# Side-chain preferences of a minibinder against a MaoC-like protein

The binder covers a surface of a bacterial MaoC-like domain-containing protein where a short helix and loop near the amino terminus lie beside a strand and the loop that follows it. Exposed leucines give the patch a nonpolar middle, bordered by acidic residues and arginines.

The target sequence is: MSLTAPVYLEDLALGMEFRSAEHALDEAQIVSFARQFDPQPFHLDAEAAKGTFFQGLAASGWHTAAITMRLLVDSLVFSQGIIGAGGQIDWPRATRPGDVLHVLSKIIDIQLSRSKADRGMVVVESHTLNQNNEVCQRLIAKLIAFRRPEV

The starting design, a minibinder of 92 residues, is: SRLEEFLSKFPKEEQEEMKKVFMEMVKYIAKNSGKSDEELFKKLASLVKKNAKDKFDFVQAMLRFQKEHGFEYLTPEQIREMNRLLIRIANQ

This is the structural model for those sequences.
């Protein structure tokens, strides 16, 4: 609930859920990202995209991942930031101009470290959803969470 | 009990803390699921006995049980309460 209260390892609970703000995606964003990072015709030009697998202009999956990361920064407020140690990502549905995305995240595991007592690994499952609540990206991320510093 | 035998190798203060979180896990899951306290106790005690050599192993067994048997039967608040205690136990 609090957007300004950092979360420490001790505060995290299995099953705890987080909801992000929304991100409105448009054609200009899709083309701008693609020019820099994924310059394929179906991400650059709506007309060129019509005869492709995507059947129309679609954002790069990596663009959907970048939007997801932006939304997570404000919804998963870990004390040392979001520090990833690996994960799985799937794109079951393309994102397109006009989509409004949000992220629902859930703590699905907490793994303590025997060798590093100041931290643990938290597994978070995040679904990136469009305006129809259809899943466009699934992310299972292993994130580092730190204990509260002693006073 | 088998749990008390395992716990007997730790200082009394730690035994009480470990027993408390163990019993809270059993109690909360039983209450919320309608499953037998006795059966849940036996399952968790067996997991602890099979896998735990020290406090860290005990805590890992507790978290494994929570994930495998309690995920849908514990509220976020109950999980957070127990995890705060478990993390403290692991790092003593």
């Amino acid at each position: 609930m609090s957007l300004t209260a950092p979360v420490y390892l001790e505060d995290l609970a299995l099953g705890m859920e987080f909801r992000s703000a929304e991100h409105a995606l448009d054609e200009a964003q899709i083309v701008s990202f693609a020019r820099q990072f994924d310059p394929q015709p179906f991400h650059l030009d709506a007309e060129a995209a019509k005869g492709t697998f995507f059947q129309g202009l679609a954002a790069s999956g990596w663009h959907t991942a970048a939007i997801t990361m932006r939304l997570l920064v404000d919804s998963l407020v870990f004390s040392q930031g979001i520090i990833g140690a690996g994960g799985q990502i799937d794109w079951p549905r393309a994102t397109r101009p006009g989509d409004v995305l949000h992220v629902l995240s859930k703590i699905i595991d907490i793994q303590l470290s025997r060798s590093k007592a100041d931290r643990g690994m938290v597994v978070v499952e995040s679904h990136t959803l469009n305006q129809n609540n259809e899943v466009c990206q699934r992310l299972i991320a292993k994130l580092i969470a730190f204990r509260r510093p002693e006073v | 009990s088998r749990l008390e035998e395992f716990l007997s190798k730790f200082p009394k203060e730690e035994q009480e803390e470990m027993k408390k979180v163990f019993m809270e896990m059993v109690k909360y899951i039983a209450k919320n699921s309608g499953k037998s306290d006795e059966e849940l106790f036996k399952k968790l005690a067996s997991l602890v006995k099979k896998n735990a050599k020290d406090k860290f192993d005990f805590v890992q067994a507790m978290l494994r049980f929570q994930k495998e048997h309690g995920f849908e039967y514990l509220t976020p608040e109950q999980i957070r309460e127990m995890n705060r205690l478990l993390i403290r136990i692991a790092n003593q």

All structures and binding outcomes described here are computed predictions rather than measurements.

At the start, the binder meets the target with its fourth and fifth helices. Its Phe56, Leu63 and Ile87 gather around target Leu112, while its Asp54 and Asp57 form salt bridges with target Arg114. Each variant is made from, and compared with, the best design so far, called the current lead.

## The fourth helix and the segments before it

Mutating aspartate 37 to lysine, in the binder's third helix, leaves predicted affinity about the same, and the starting design remains the current lead. Neither residue keeps in contact with the target. Hydrogen bonds appear from binder Asn83 and Asn91 to the target backbone, but bring no net benefit.

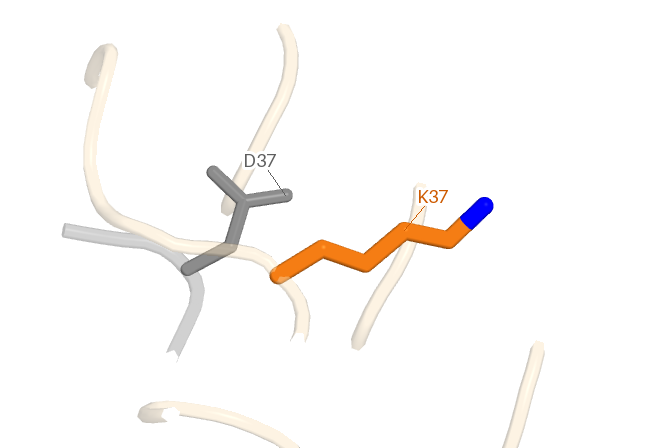
Aspartate 37 to lysine, with the old side chain gray and the new one orange; target residues, blue in the close-ups, are here too distant to be drawn. Throughout, dashed lines are the polar contacts of just the one model drawn; the text goes by what most predictions agree on, which may be fewer bonds.

Predicted affinity falls when glutamine 66, in the fourth helix, becomes methionine. The glutamine rests against target Leu14, which might seem a natural partner for a nonpolar side chain. The variant cannot be placed reliably on the target, however, so its contacts offer no explanation.

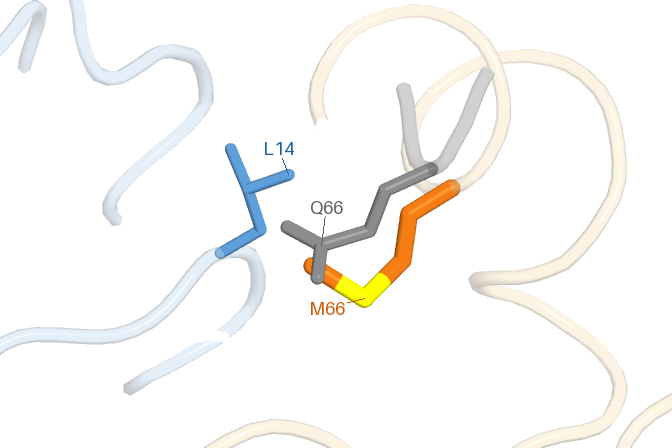
Glutamine 66 to methionine, beside target Leu14.

Changing aspartate 54 to histidine gives a variant that is inferior by the score. The aspartate, in the loop before the fourth helix, pairs with target Arg114. The variant's binding geometry is uncertain, but losing a negative charge opposite the arginine is a plausible cause.

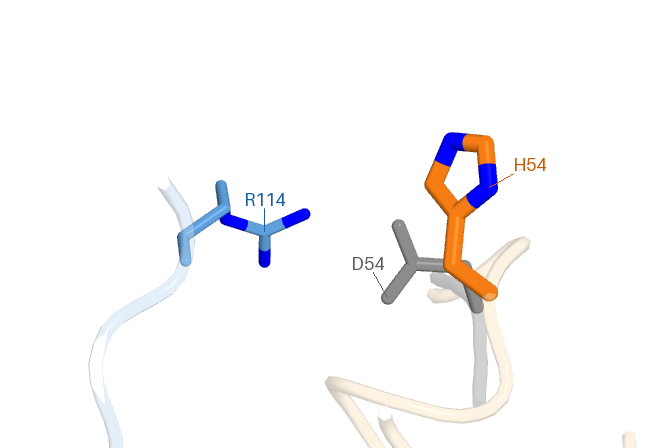
Aspartate 54 to histidine near target Arg114, with the variant laid onto the earlier design's pose.

With leucine 63 mutated to tyrosine, predicted affinity rises, and the variant becomes the current lead. From the middle of the fourth helix, leucine reaches only target Leu112, whereas tyrosine also lies against Leu14 and Ile110. The larger side chain probably covers this nonpolar patch more fully. Elsewhere, binder Arg80 gains a salt bridge to target Asp11, while binder Lys67 loses its bridge to target Asp109.

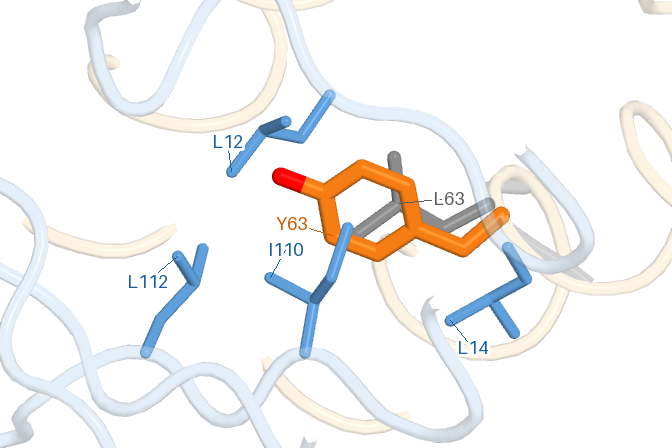
Leucine 63 to tyrosine among target Leu12, Leu14, Ile110 and Leu112, with the old binder laid onto the new pose.

Phenylalanine 56 to histidine, early in the fourth helix, is superior by the score and is carried forward with Tyr63. The phenylalanine lies along target Leu112, Ser113 and Arg114. Histidine stays against Arg114 and hydrogen bonds both to it and to the backbone of Leu112, suggesting that a polar ring better suits this edge of the patch.

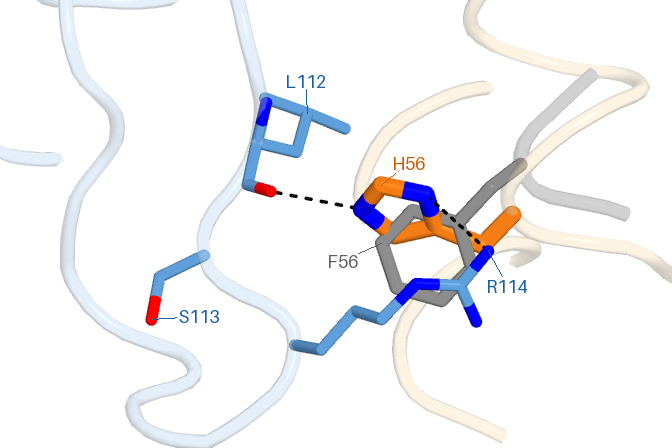
Phenylalanine 56 to histidine, with target Leu112, Ser113 and Arg114.

In this new background, glutamine 66 to methionine makes predicted affinity fall sharply. Glutamine now only grazes target Ala13, while methionine settles on target Leu14. Meanwhile binder Lys67 leaves Leu14, and binder Phe71 leaves target Ala13 and Met16, so the methionine may gain its contact at its neighbours' expense.

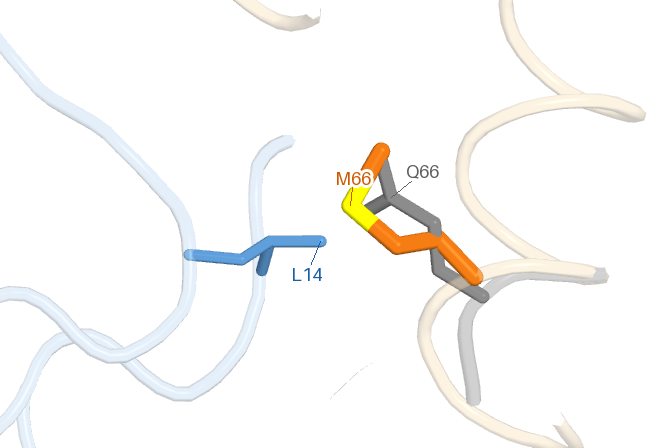
Glutamine 66 to methionine beside target Leu14, with the old binder superimposed on the new pose.

Predicted affinity is much lower after the mutation of histidine 56 to leucine. Leucine touches target Leu112 and Arg114 but cannot make the histidine's hydrogen bonds. As with phenylalanine, nonpolar contact alone appears to serve this position less well.

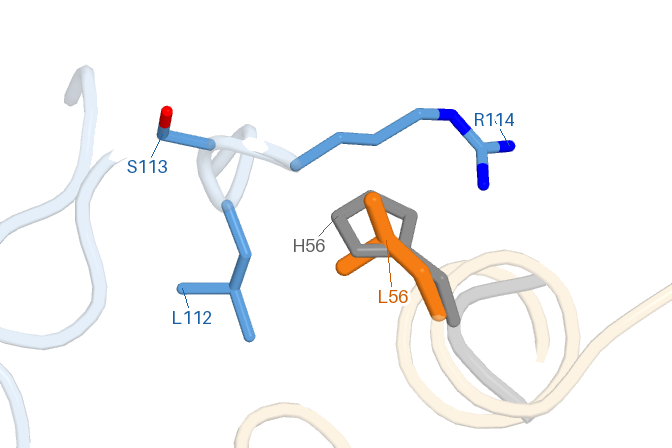
Histidine 56 to leucine, with target Leu112, Ser113 and Arg114.

Reverting tyrosine 63 to leucine is far inferior by the score. In the current lead, tyrosine sits against target Ile110 and Leu112, whereas leucine merely brushes these residues and Leu14. This supports the inference that position 63 needs reach and breadth.

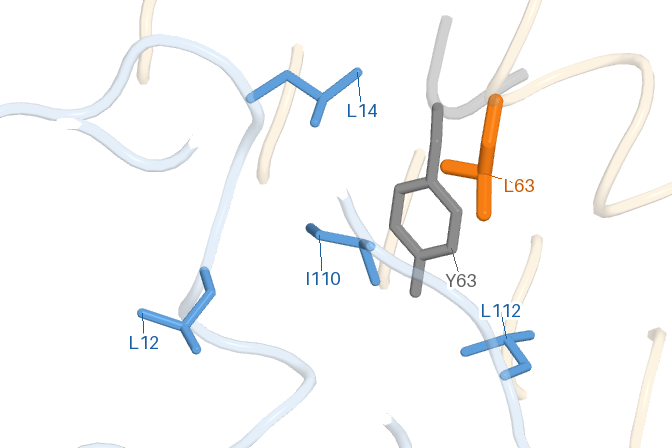
Tyrosine 63 to leucine, among target Leu12, Leu14, Ile110 and Leu112.

## The face of the fifth helix

When isoleucine 87 is mutated to lysine, predicted affinity falls steeply. The isoleucine nestles among target Leu9, Glu10, Leu112 and Arg147, and the lysine variant has no dependable modelled placement. A positive charge would probably be costly to bury between leucines and beside an arginine.

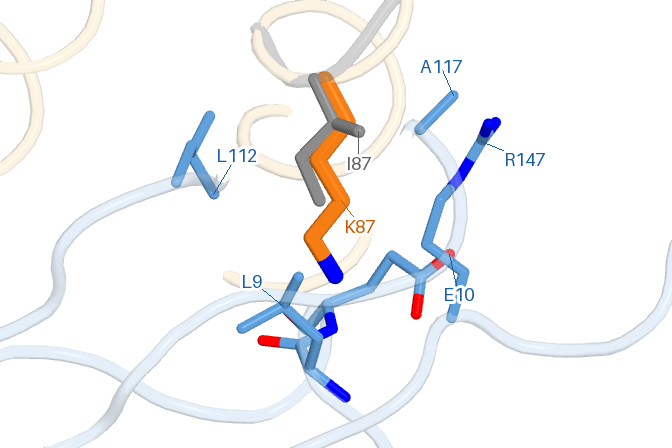
Isoleucine 87 to lysine among target Leu9, Glu10, Leu112, Ala117 and Arg147, with the variant laid onto the earlier design's pose.

Arginine 80 to valine gives a much lower predicted affinity. The arginine forms a salt bridge with target Asp11, although it also lies near the like charge of target Arg148. Valine still touches Asp11 but cannot complement its charge, which suggests that the bridge is worth more than relief from the repulsion.

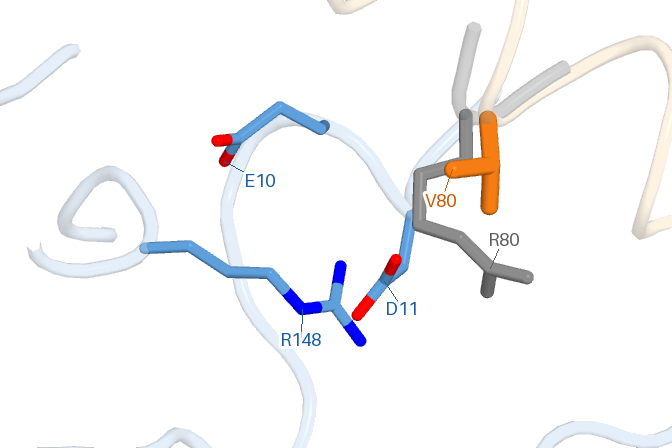
Arginine 80 to valine, with target Glu10, Asp11 and Arg148.

## The ends and middle of the fourth helix

Mutating phenylalanine 71 to leucine produces a large rise in predicted affinity, and Leu71 joins His56 and Tyr63 in the current lead. At the far end of the helix, phenylalanine spreads over target Ala13 through Met16, while leucine touches only Gly15. Binder Gln60 now hydrogen bonds to target Gln111, although binder His56 loses its bond to the target backbone and binder Asp57 its bridge to target Arg114. The smaller residue may let the helix seat more comfortably, but the contacts do not readily explain so large a gain.

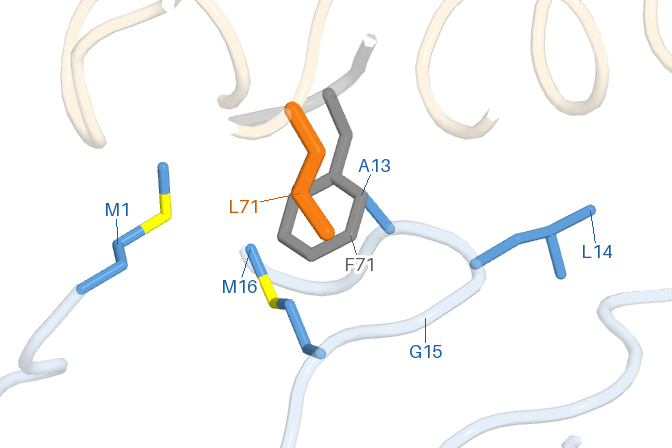
Phenylalanine 71 to leucine, with target Met1, Ala13, Leu14, Gly15 and Met16.

Made alongside Leu71, glutamine 66 to methionine is far inferior by the score. Methionine again trades a glancing contact with target Ala13 for packing against target Leu14. Binder Gln60 loses its bond to target Gln111, and binder Leu71 and Pro76 part from target Gly15 and Met1, respectively. Once more, methionine seems to disturb the surrounding fit.

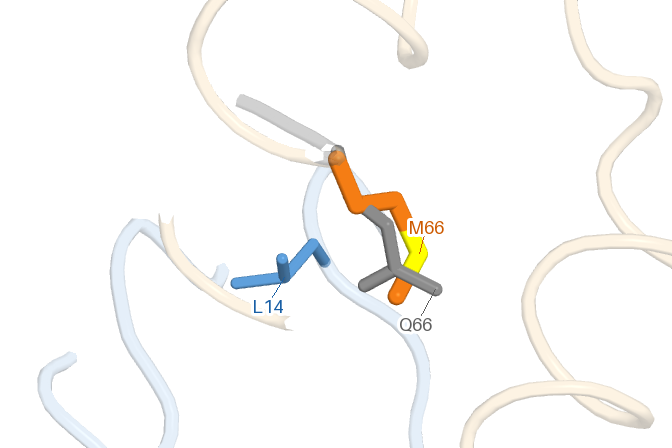
Glutamine 66 to methionine next to target Leu14, with the old binder laid onto the new pose.

Predicted affinity is lower with tyrosine 63 changed to phenylalanine. The ring keeps its contacts with target Leu14 and Ile110 and adds Leu112, but binder Val59 loses Leu112, and binder Gln60 its bond to target Gln111. The tyrosine hydroxyl has no evident partner on the target, so it may help indirectly by positioning the ring.

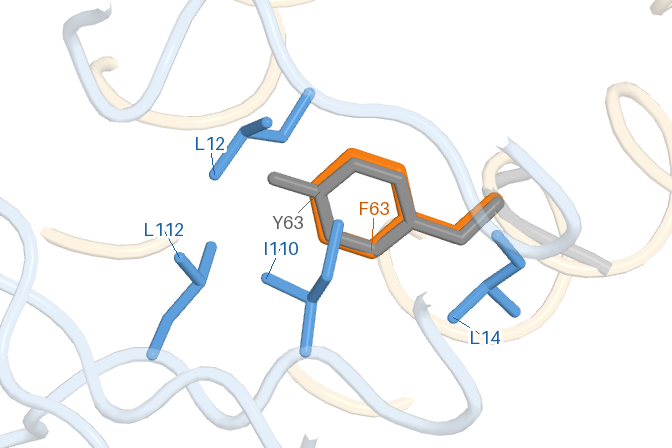
Tyrosine 63 to phenylalanine, among target Leu12, Leu14, Ile110 and Leu112.

On returning histidine 56 to phenylalanine, predicted affinity falls. Histidine at this stage simply lies against target Leu112 and Arg114, and phenylalanine adds Ser113, so direct hydrogen bonds cannot be histidine's whole advantage. The bulkier ring may shift the helix, since binder Val59 leaves target Leu112 and binder Gln60 no longer bonds to target Gln111.

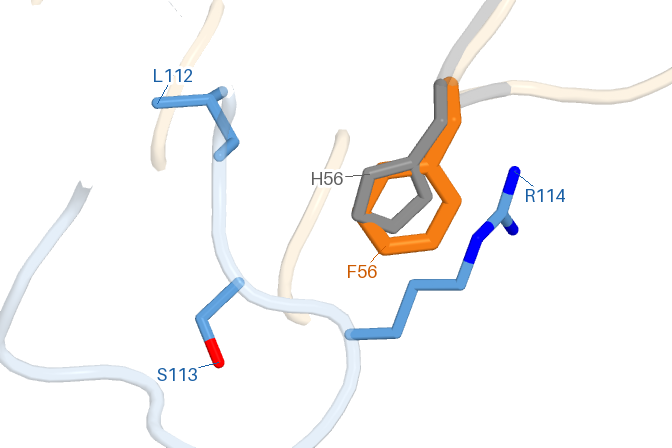
Histidine 56 to phenylalanine, with target Leu112, Ser113 and Arg114.

## The rim of the interface and beyond

Phenylalanine 10 to tyrosine, in an early loop of the binder, is inferior by the score. Neither residue has a lasting contact with the target. The bond from binder Gln60 to target Gln111 disappears, but the contacts do not show how this mutation would cause that.

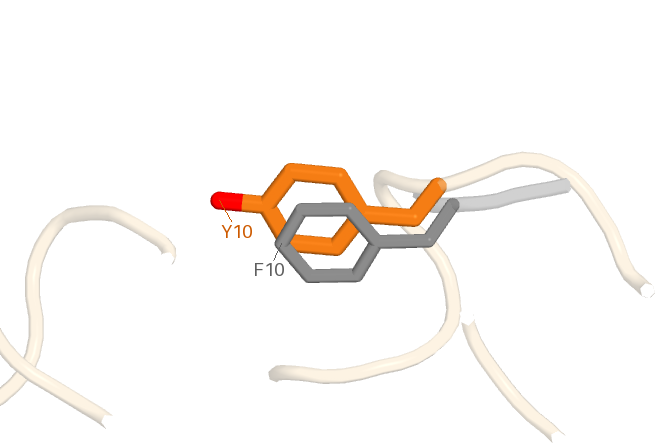
Phenylalanine 10 to tyrosine, with no target residue near enough to be drawn.

Predicted affinity is essentially unchanged by proline 76 to leucine, in the fifth helix, and the mutation is not kept. Proline touches target Met1, and leucine touches target Leu3 instead. One nonpolar contact with the target's amino terminus apparently substitutes for another.

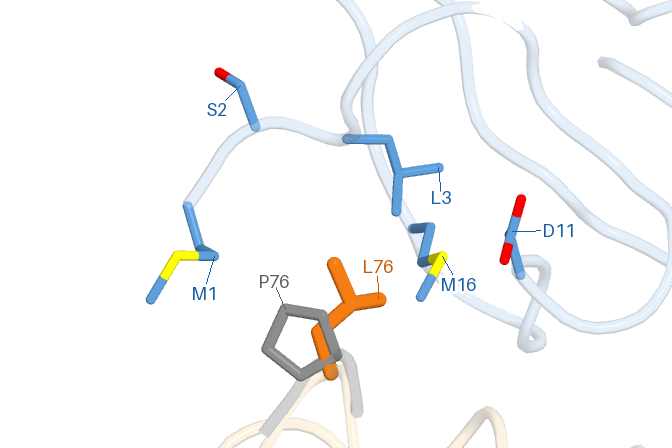
Proline 76 to leucine, with target Met1, Ser2, Leu3, Asp11 and Met16.

Changing arginine 64 to glutamine, in the fourth helix, brings a large fall in predicted affinity. Arginine only skims target Leu14 and glutamine makes no persistent contact, so direct interactions explain little. The effect may be indirect, as binder Gln60 and Asn91 lose hydrogen bonds to target Gln111 and Ala117, respectively, and binder Ile79 leaves target Met16.

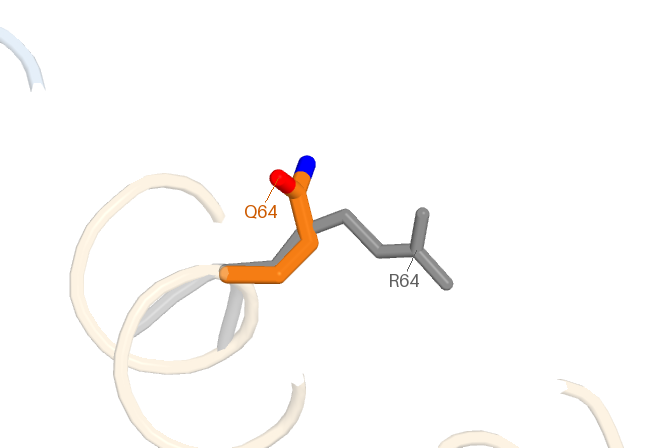
Arginine 64 to glutamine, with the old binder laid onto the new pose and no target residue close enough to be drawn.

## The interface as a whole

The best design combines leucine 63 to tyrosine, phenylalanine 56 to histidine and phenylalanine 71 to leucine. Its predicted affinity is far higher than that of the starting design, and its interface is modelled with confidence.

Its sequence is: SRLEEFLSKFPKEEQEEMKKVFMEMVKYIAKNSGKSDEELFKKLASLVKKNAKDKHDFVQAMYRFQKEHGLEYLTPEQIREMNRLLIRIANQ

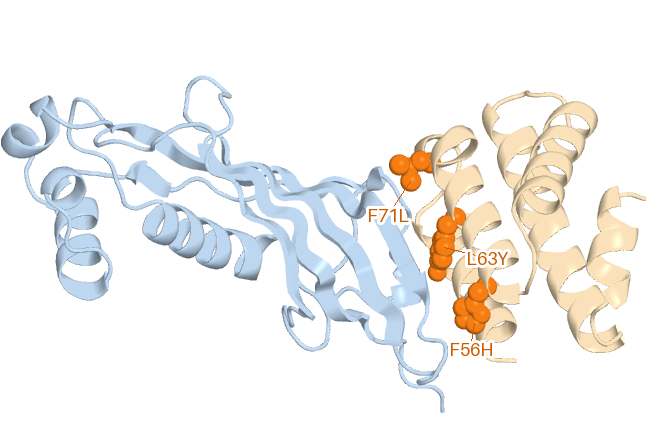
The final complex, with the target pale blue, the binder pale orange and the side chains that differ from the start shown as orange spheres.

The predictions favor a binder that covers the target's nonpolar middle with an aromatic ring at position 63, preferably tyrosine, and keeps the nonpolar isoleucine at 87. At the borders they favor complementary charges, with binder Asp54 facing target Arg114 and binder Arg80 facing target Asp11. The ends of the fourth helix do best with a small polar ring, histidine, at 56 and with leucine rather than phenylalanine at 71. A hydrogen bond from binder Gln60 to target Gln111 accompanies the best designs, though no variant isolates its contribution.

The predictions disfavor lysine at binder position 87, nonpolar replacements at 56, methionine at 66 and removal of the charges at 54 or 80. They also favor retaining binder Arg64 and Phe10, despite their slight or absent contact with the target. Added packing is no sure gain on this surface, particularly when it comes with lost contacts elsewhere along the helix.